Substitutions in an antibody Fv against a zinc- or iron-chelating domain-containing protein

The target was a zinc- or iron-chelating domain-containing protein from Pseudomonadota.

Target sequence, possibly a single domain: MMREAVEIHNQQHALRSRGPMSCTNRKIDHLRRQIPGFACKSGCHDCCGPVTASSEEMARLPVKSAAEHEAALAHWNCVHLGPDGCQAYDQRPLICRLFGTTPSMPCPEGRGPEVPTDEAVVRQVHDLIASTRQVLV

Starting heavy and light chains, each numbered sequentially: VH: QVQLVQSGAEVKKPGASVKVSCKASGYGSRRLLLHWVRQAPGQGLEWMGYIFLSSGFKKYNEKFKGKATMTSDTSASTAYMELSSLRSDDTAVYYCARLFSLALLEPSYWGQGTTVTVSS VL: DIVMTQSPSTLSASVGDRVTITCKASQSSLRFLAWYQQKPGKAPKLLISDATTLQSGVPSRFSGSGSGTEFTLTISSLQPDDFATYFCQQYYGNTYTFGQGTKLEIK

A model of the two together, with the target as the first chain:
Amino acid sequence: MMREAVEIHNQQHALRSRGPMSCTNRKIDHLRRQIPGFACKSGCHDCCGPVTASSEEMARLPVKSAAEHEAALAHWNCVHLGPDGCQAYDQRPLICRLFGTTPSMPCPEGRGPEVPTDEAVVRQVHDLIASTRQVLV
Amino acid sequence: QVQLVQSGAEVKKPGASVKVSCKASGYGSRRLLLHWVRQAPGQGLEWMGYIFLSSGFKKYNEKFKGKATMTSDTSASTAYMELSSLRSDDTAVYYCARLFSLALLEPSYWGQGTTVTVSS
Amino acid sequence: DIVMTQSPSTLSASVGDRVTITCKASQSSLRFLAWYQQKPGKAPKLLISDATTLQSGVPSRFSGSGSGTEFTLTISSLQPDDFATYFCQQYYGNTYTFGQGTKLEIK
């Protein structure tokens, strides 16, 4: 709890401190463009649990208070989950965008794009995740 | 944390069927992807398939299509594996588990296993 | 499917020995490989995830290495509690596959 609260505070501070386009940000933008979209079931939140993301990805998301984050975690939900689904859908971290688009990360409702994400793109996303510090969203 | 409790041991004759249950409880169990894994005596682990407890969406290992039927009862937080037309080589311990996977923040959990013995 | 091949199938060793178990993947699984320990009559226990990440409560004498197609589990100084069967498991592909296991026995 105390460590998580400090991480939430640091995350919000990093969002405010976001600088010019970084090499990591360019990689994120490149990879996001290569992950196909698909329609989620309306009101579905079965895959919208807690996830982690890089600081660069966190900077793209709306700021949430420590209280909001703790309330969401108490119900095992992502803090950006609203009544109609993800409130930050367009800016979802790479791991969230990948979800449901590759056989190794299936949608709980069996939905997905007609053409799955290219395996090379999947590998690059996981490489970026492994090479960056991950913080709780 | 999640706990997985399986139904008790079964002794069956060839040609019969058996239904093994796996009840999930604890924090985070609603979002659980459950795997079924078998282990024949003295043998390794064999992945049979998975089922999402919440939606019932599932995937079978091709080897077990026609042999195994996975279902779920979301209100009881329980998954089931039914094995049909049992043969002696279906004798094994059957585990339900949350295997380590690409999903973040979901730890690995294993049920205690259900021994199914098929003999004449 | 990615086929995982472990070696050796059986390993005899004494307390204090350094032991090494290898898994080879039929195609790259990057670093999405886990190691499990299983004792007789018990469910497997996760030791290492992502090829190298030691799980909480697992003794530091356990370590993992490798990426791509070849992965290694090492026990630096074998203890009595370590005699068990060890499995690798890949979780990169569209199915989940285990190595056939390595039984670590008292010499």

All structures and all changes in binding described here were predicted by computation, and none was checked by experiment.

1. Heavy S54R, in CDR-H2, was predicted to be advantageous. Serine had made a hydrogen bond to target Asp46, whereas arginine lay against that residue and formed a salt bridge with it. Pairing the acid with a long, positively charged side chain probably explained the gain. This variant became the current lead.

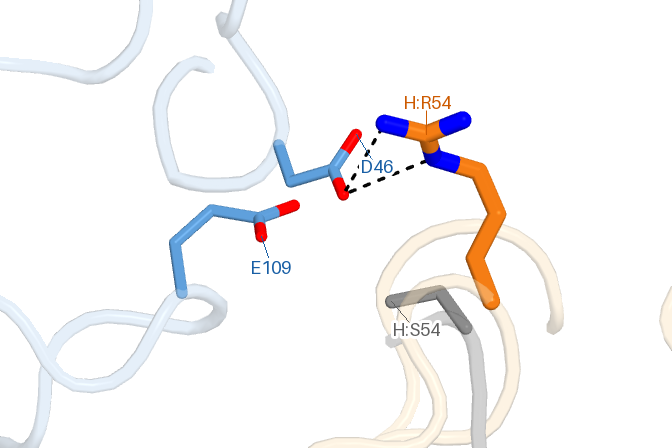
Heavy S54R near target Asp46 and Glu109, with the old side chain in gray, the new one in orange and target residues in blue. Only one of the repeated predictions is pictured each time, with dashes for its possible hydrogen bonds; a bond that most other predictions lack is treated as absent in the text.

2. Heavy F57S was predicted to be damaging and was not kept. The CDR-H2 phenylalanine had covered target Pro108, Glu109 and Gly110, while serine only grazed Cys107, Pro108 and Gly110. Light Tyr92 also lost its hydrogen bond and packing with target Glu119. Serine was probably too small to replace the ring against this loop.

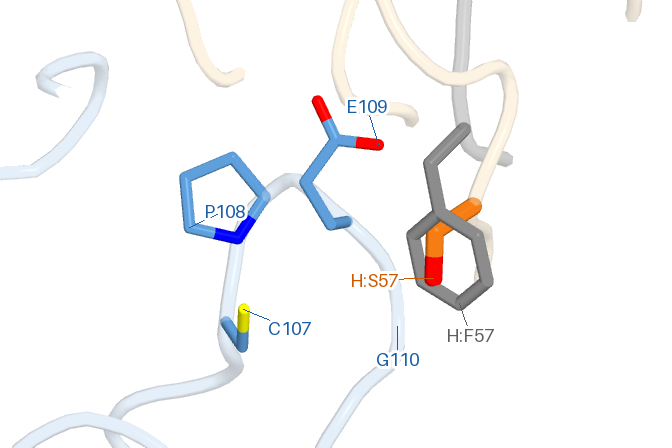
Heavy F57S beside target Cys107, Pro108, Glu109 and Gly110.

3. For light G93E, in CDR-L3, the predicted effect was damaging, so glycine stayed. It had only brushed target Pro103, and glutamate found no lasting partner, although heavy Ala103 gained contact with target Phe99. These contacts did not explain the setback.

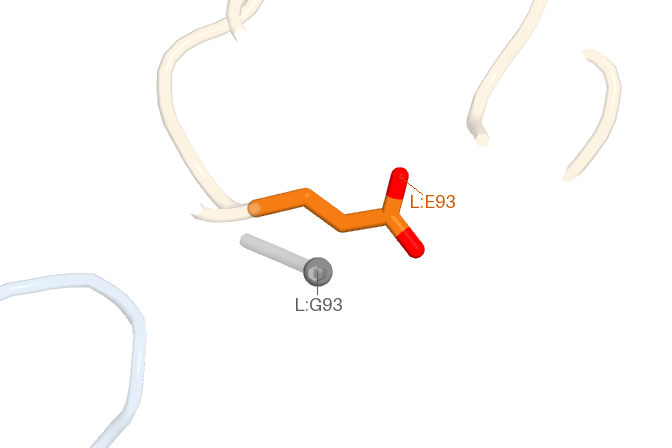
Light G93E, with no target residue close enough to be drawn.

4. Heavy R31H, in CDR-H1, was predicted to be severely damaging. In the current lead, arginine hydrogen-bonded to target Asn77 and to the backbone of His45, Asp46, Cys48 and Trp76, while resting against Asp46, Cys48 and Gly49. The histidine variant could not be placed reliably on the target and was discarded. Histidine may have given up that network without offering enough in exchange.

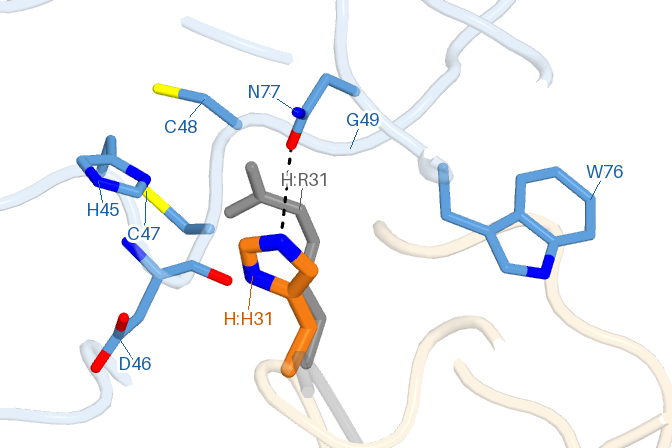
Heavy R31H among target His45 through Gly49, Trp76 and Asn77.

5. A strongly damaging effect was predicted for heavy F52K, in CDR-H2. Phenylalanine had sat against target Pro106, Cys107 and Pro108, and with lysine no dependable binding arrangement emerged. That largely nonpolar stretch probably suited an aromatic ring much better than a flexible, charged chain. Phenylalanine was retained.

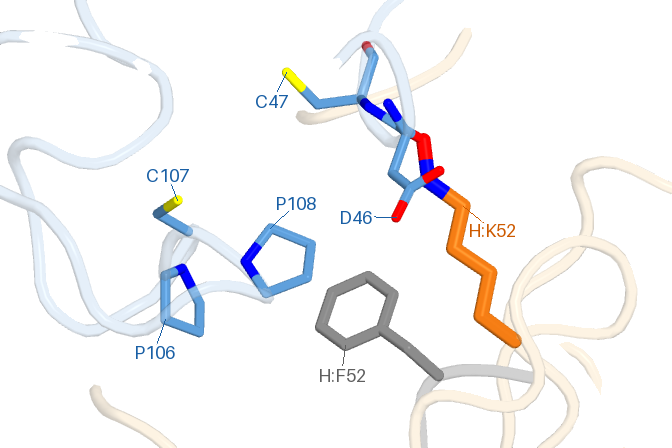
Heavy F52K with target Asp46, Cys47 and Pro106 through Pro108.

6. Heavy L105T, in CDR-H3, was predicted to be damaging, leaving the current lead unchanged. Leucine had made glancing contact with target Pro50, Trp76 and Leu136. Threonine merely skimmed target Thr52, while heavy Ala103 picked up contact with target Phe99. Lost nonpolar surface may have mattered, but such faint contacts offered little explanation.

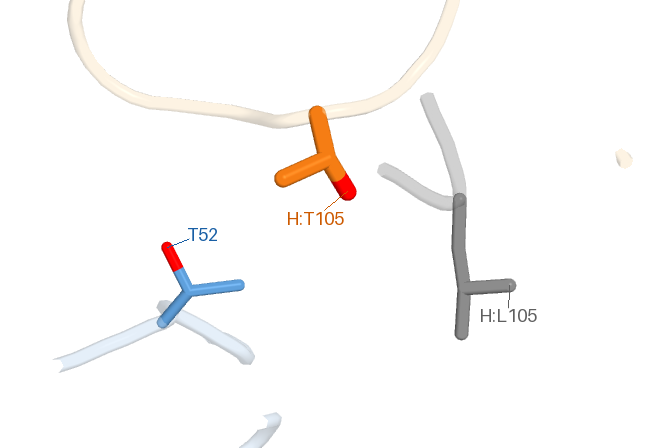
Heavy L105T near target Thr52, with the old binder laid onto the new pose.

7. Heavy F100Y was predicted to be tolerated, faring about the same as the current lead. Neither ring at this CDR-H3 position held a steady contact with the target, so the added hydroxyl apparently had little to contribute. The substitution was not carried forward.

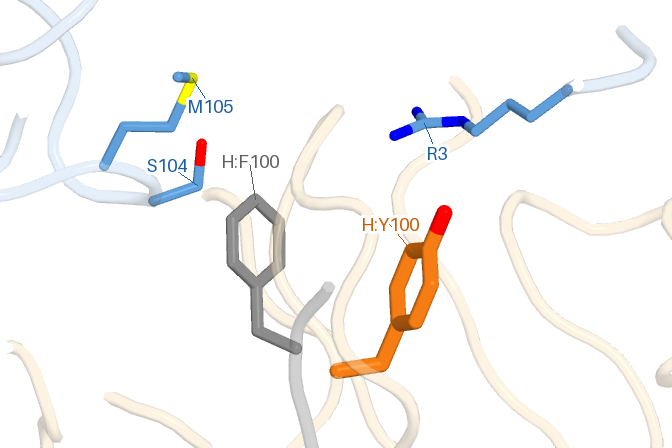
Heavy F100Y with target Arg3, Ser104 and Met105.

8. With heavy R31Q, the predicted effect was severely damaging, and arginine stayed. The variant yielded no trustworthy model of the complex. Glutamine can form hydrogen bonds, but it is shorter than arginine and uncharged. Like histidine, it may have neither preserved the bonds around target Asp46 and Trp76 nor supplied an alternative.

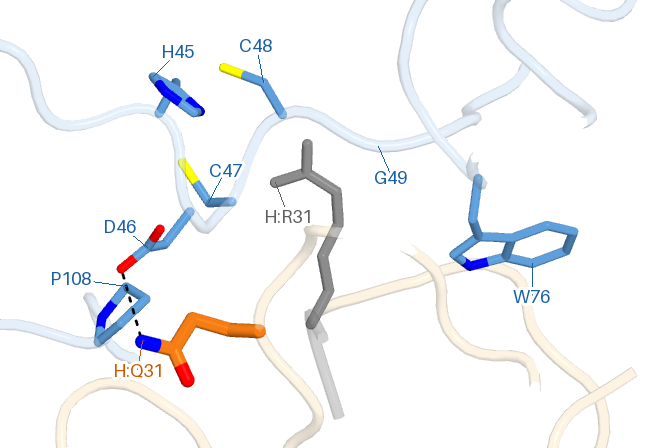
Heavy R31Q among target His45 through Gly49, Trp76 and Pro108.

9. Light F32T, in CDR-L1, was predicted to be damaging and was set aside. Phenylalanine had leaned on His126 in a target helix, whereas threonine made no persistent target contact. Light Tyr91 gained packing against target Ser104, but that apparently did not make up for losing the contact between the two rings.

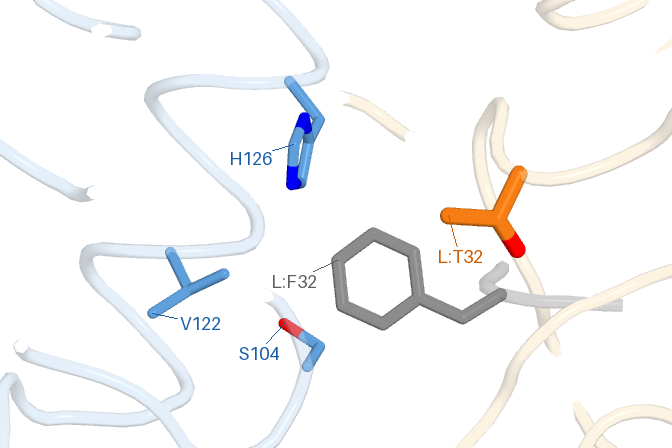
Light F32T near target Ser104, Val122 and His126.

10. Heavy F57W was predicted to be damaging. Tryptophan still lay against target Glu109 and Gly110 but lacked phenylalanine's contact with Pro108. Together with the serine result in step 2, this suggested that the site rewarded a particular fit, which a larger ring did not guarantee. The current lead kept phenylalanine.

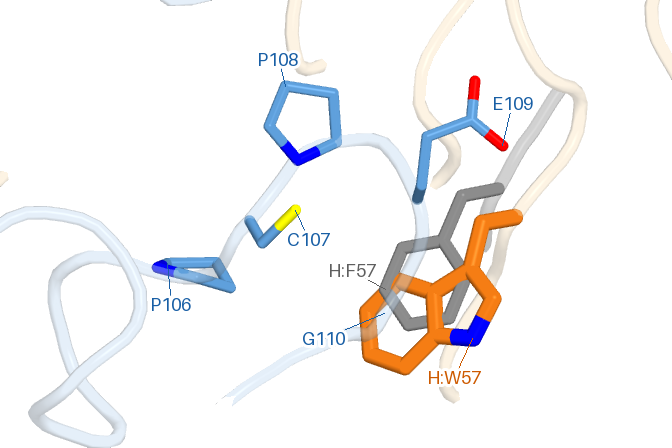
Heavy F57W alongside target Pro106 through Gly110.

11. Heavy S55V, in CDR-H2, came out as strongly damaging in the prediction and was dropped. Serine had hydrogen-bonded to the backbone of target Pro108. Valine has no hydroxyl for that bond, and its branched side chain may have crowded the loop. The cause remained uncertain because the variant had no reliable placement on the target.

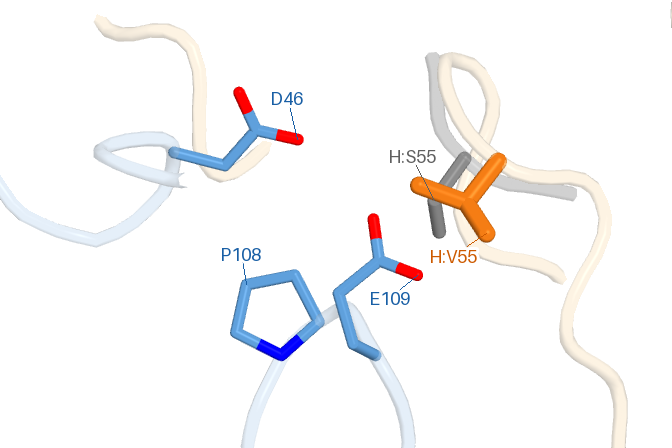
Heavy S55V near target Asp46, Pro108 and Glu109, with the variant laid onto the earlier design's pose.

12. Light R31L, in CDR-L1, was predicted to be advantageous and joined heavy S54R in the current lead. Arginine had formed a salt bridge with target Asp127, touched His126 and hydrogen-bonded to its backbone. Leucine instead settled against target Glu119 and Val122. Light Leu30 gained contact with target Glu119 and Ala120, as did heavy Leu33 with target Pro106. Meanwhile, heavy Arg31 lost its hydrogen bonds to target Asn77 and the backbone of His45 and Asp46. The added packing, mostly along the helix, seemingly outweighed these polar losses.

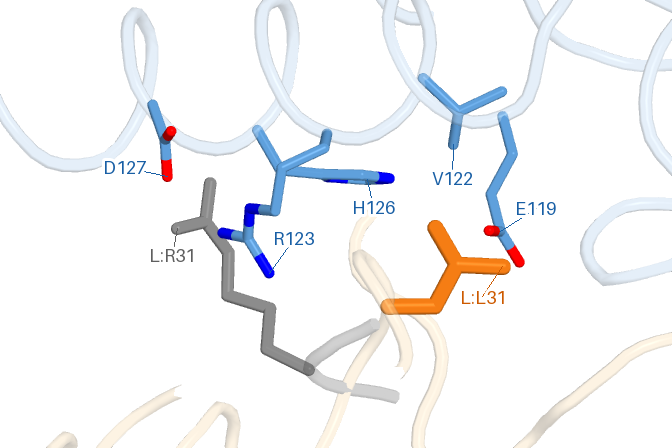
Light R31L beside target Glu119, Val122, Arg123, His126 and Asp127.

13. Heavy R31Y was predicted to be highly advantageous and entered the current lead. By this step, arginine was left with only a contact to target Gly49. Tyrosine nestled against target Cys47, Phe99, Pro106 and Pro108 and hydrogen-bonded to the Pro106 backbone, while its own backbone bonded to that of target Asp46. Heavy Leu102 also gained contact with target Ile129. A large ring tipped with a hydroxyl probably suited this nonpolar pocket and its available backbone partner. Histidine and glutamine lack that combination, though they were tried in an earlier lead where arginine had more to lose.

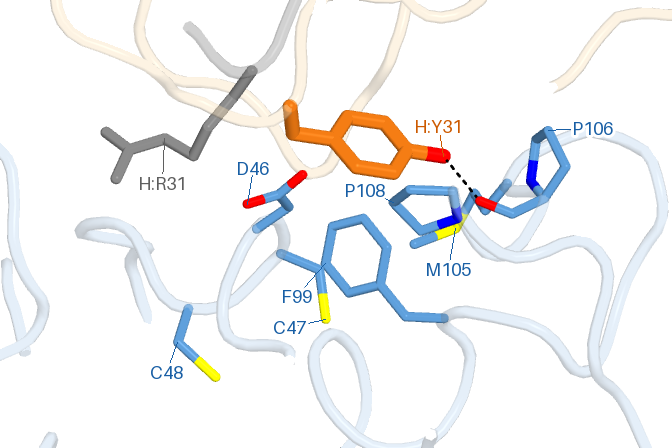
Heavy R31Y among target Asp46, Cys47, Phe99, Pro106 and Pro108.

14. Heavy Y31L was predicted to be severely damaging, so tyrosine remained. Leucine touched target Asp46, Cys47, Phe99 and Pro108, but the hydrogen bonds and the packing against Pro106 disappeared. Heavy Leu102 also parted from target Ile129, and heavy Glu106 from target Trp76. Nonpolar bulk alone seemed insufficient here, although this step could not separate the value of the ring from that of its hydroxyl.

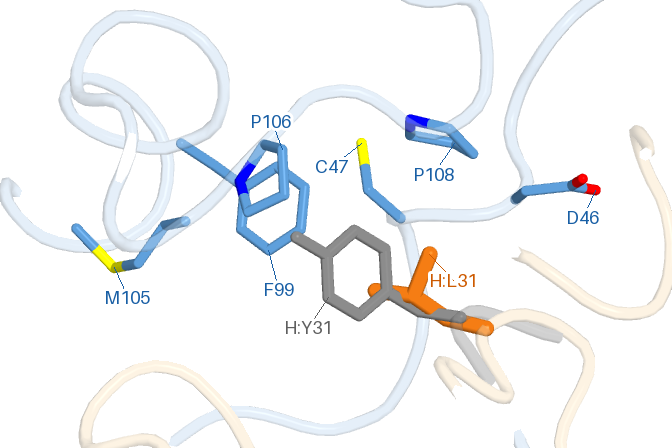
Heavy Y31L among target Asp46, Cys47, Phe99, Met105, Pro106 and Pro108.

The best design overall combined heavy R31Y/S54R with light R31L and was predicted to bind far better than the start.

Final sequence: VH: QVQLVQSGAEVKKPGASVKVSCKASGYGSRYLLLHWVRQAPGQGLEWMGYIFLRSGFKKYNEKFKGKATMTSDTSASTAYMELSSLRSDDTAVYYCARLFSLALLEPSYWGQGTTVTVSS VL: DIVMTQSPSTLSASVGDRVTITCKASQSSLLFLAWYQQKPGKAPKLLISDATTLQSGVPSRFSGSGSGTEFTLTISSLQPDDFATYFCQQYYGNTYTFGQGTKLEIK

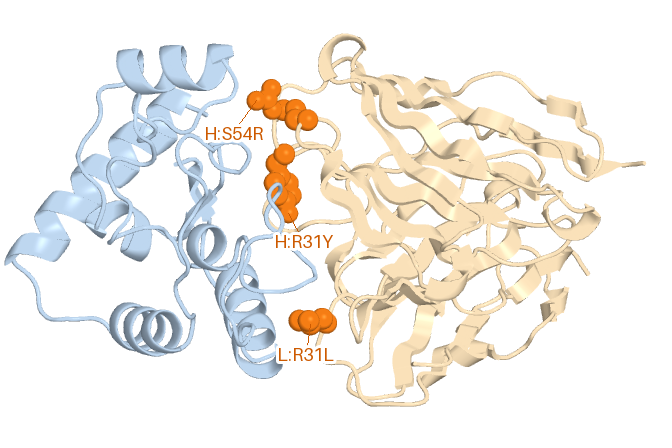
The whole final complex, with the target in pale blue, the binder in pale orange and the side chains that differ from the start as orange spheres.

The predictions favored a heavy chain that gripped the target loops around Asp46 and from Pro106 to Gly110. Tyrosine was preferred at heavy position 31, where it combined ring packing with a hydrogen bond to the target backbone, and arginine at heavy position 54, opposite target Asp46. Heavy Phe52 and Phe57 supplied rings for the proline-rich loop, while heavy Ser55 offered it a small hydrogen-bonding side chain.

Along the target helix from Glu119 to Ile129, the predictions favored nonpolar packing, with leucine at light position 31 and phenylalanine at light position 32. Light Leu30 and heavy Leu102 also lined this helix, but neither was varied.

The changes to avoid, by the same predictions, were histidine, glutamine or leucine at heavy position 31, lysine at heavy 52, valine at heavy 55, and serine or tryptophan at heavy 57. Threonine was disfavored at light 32 and heavy 105, as was glutamate at light 93. Overall, the modelled interface rewarded closely fitted rings and leucines, supported by hydrogen bonds to the target's loop backbone and a positive charge beside its Asp46.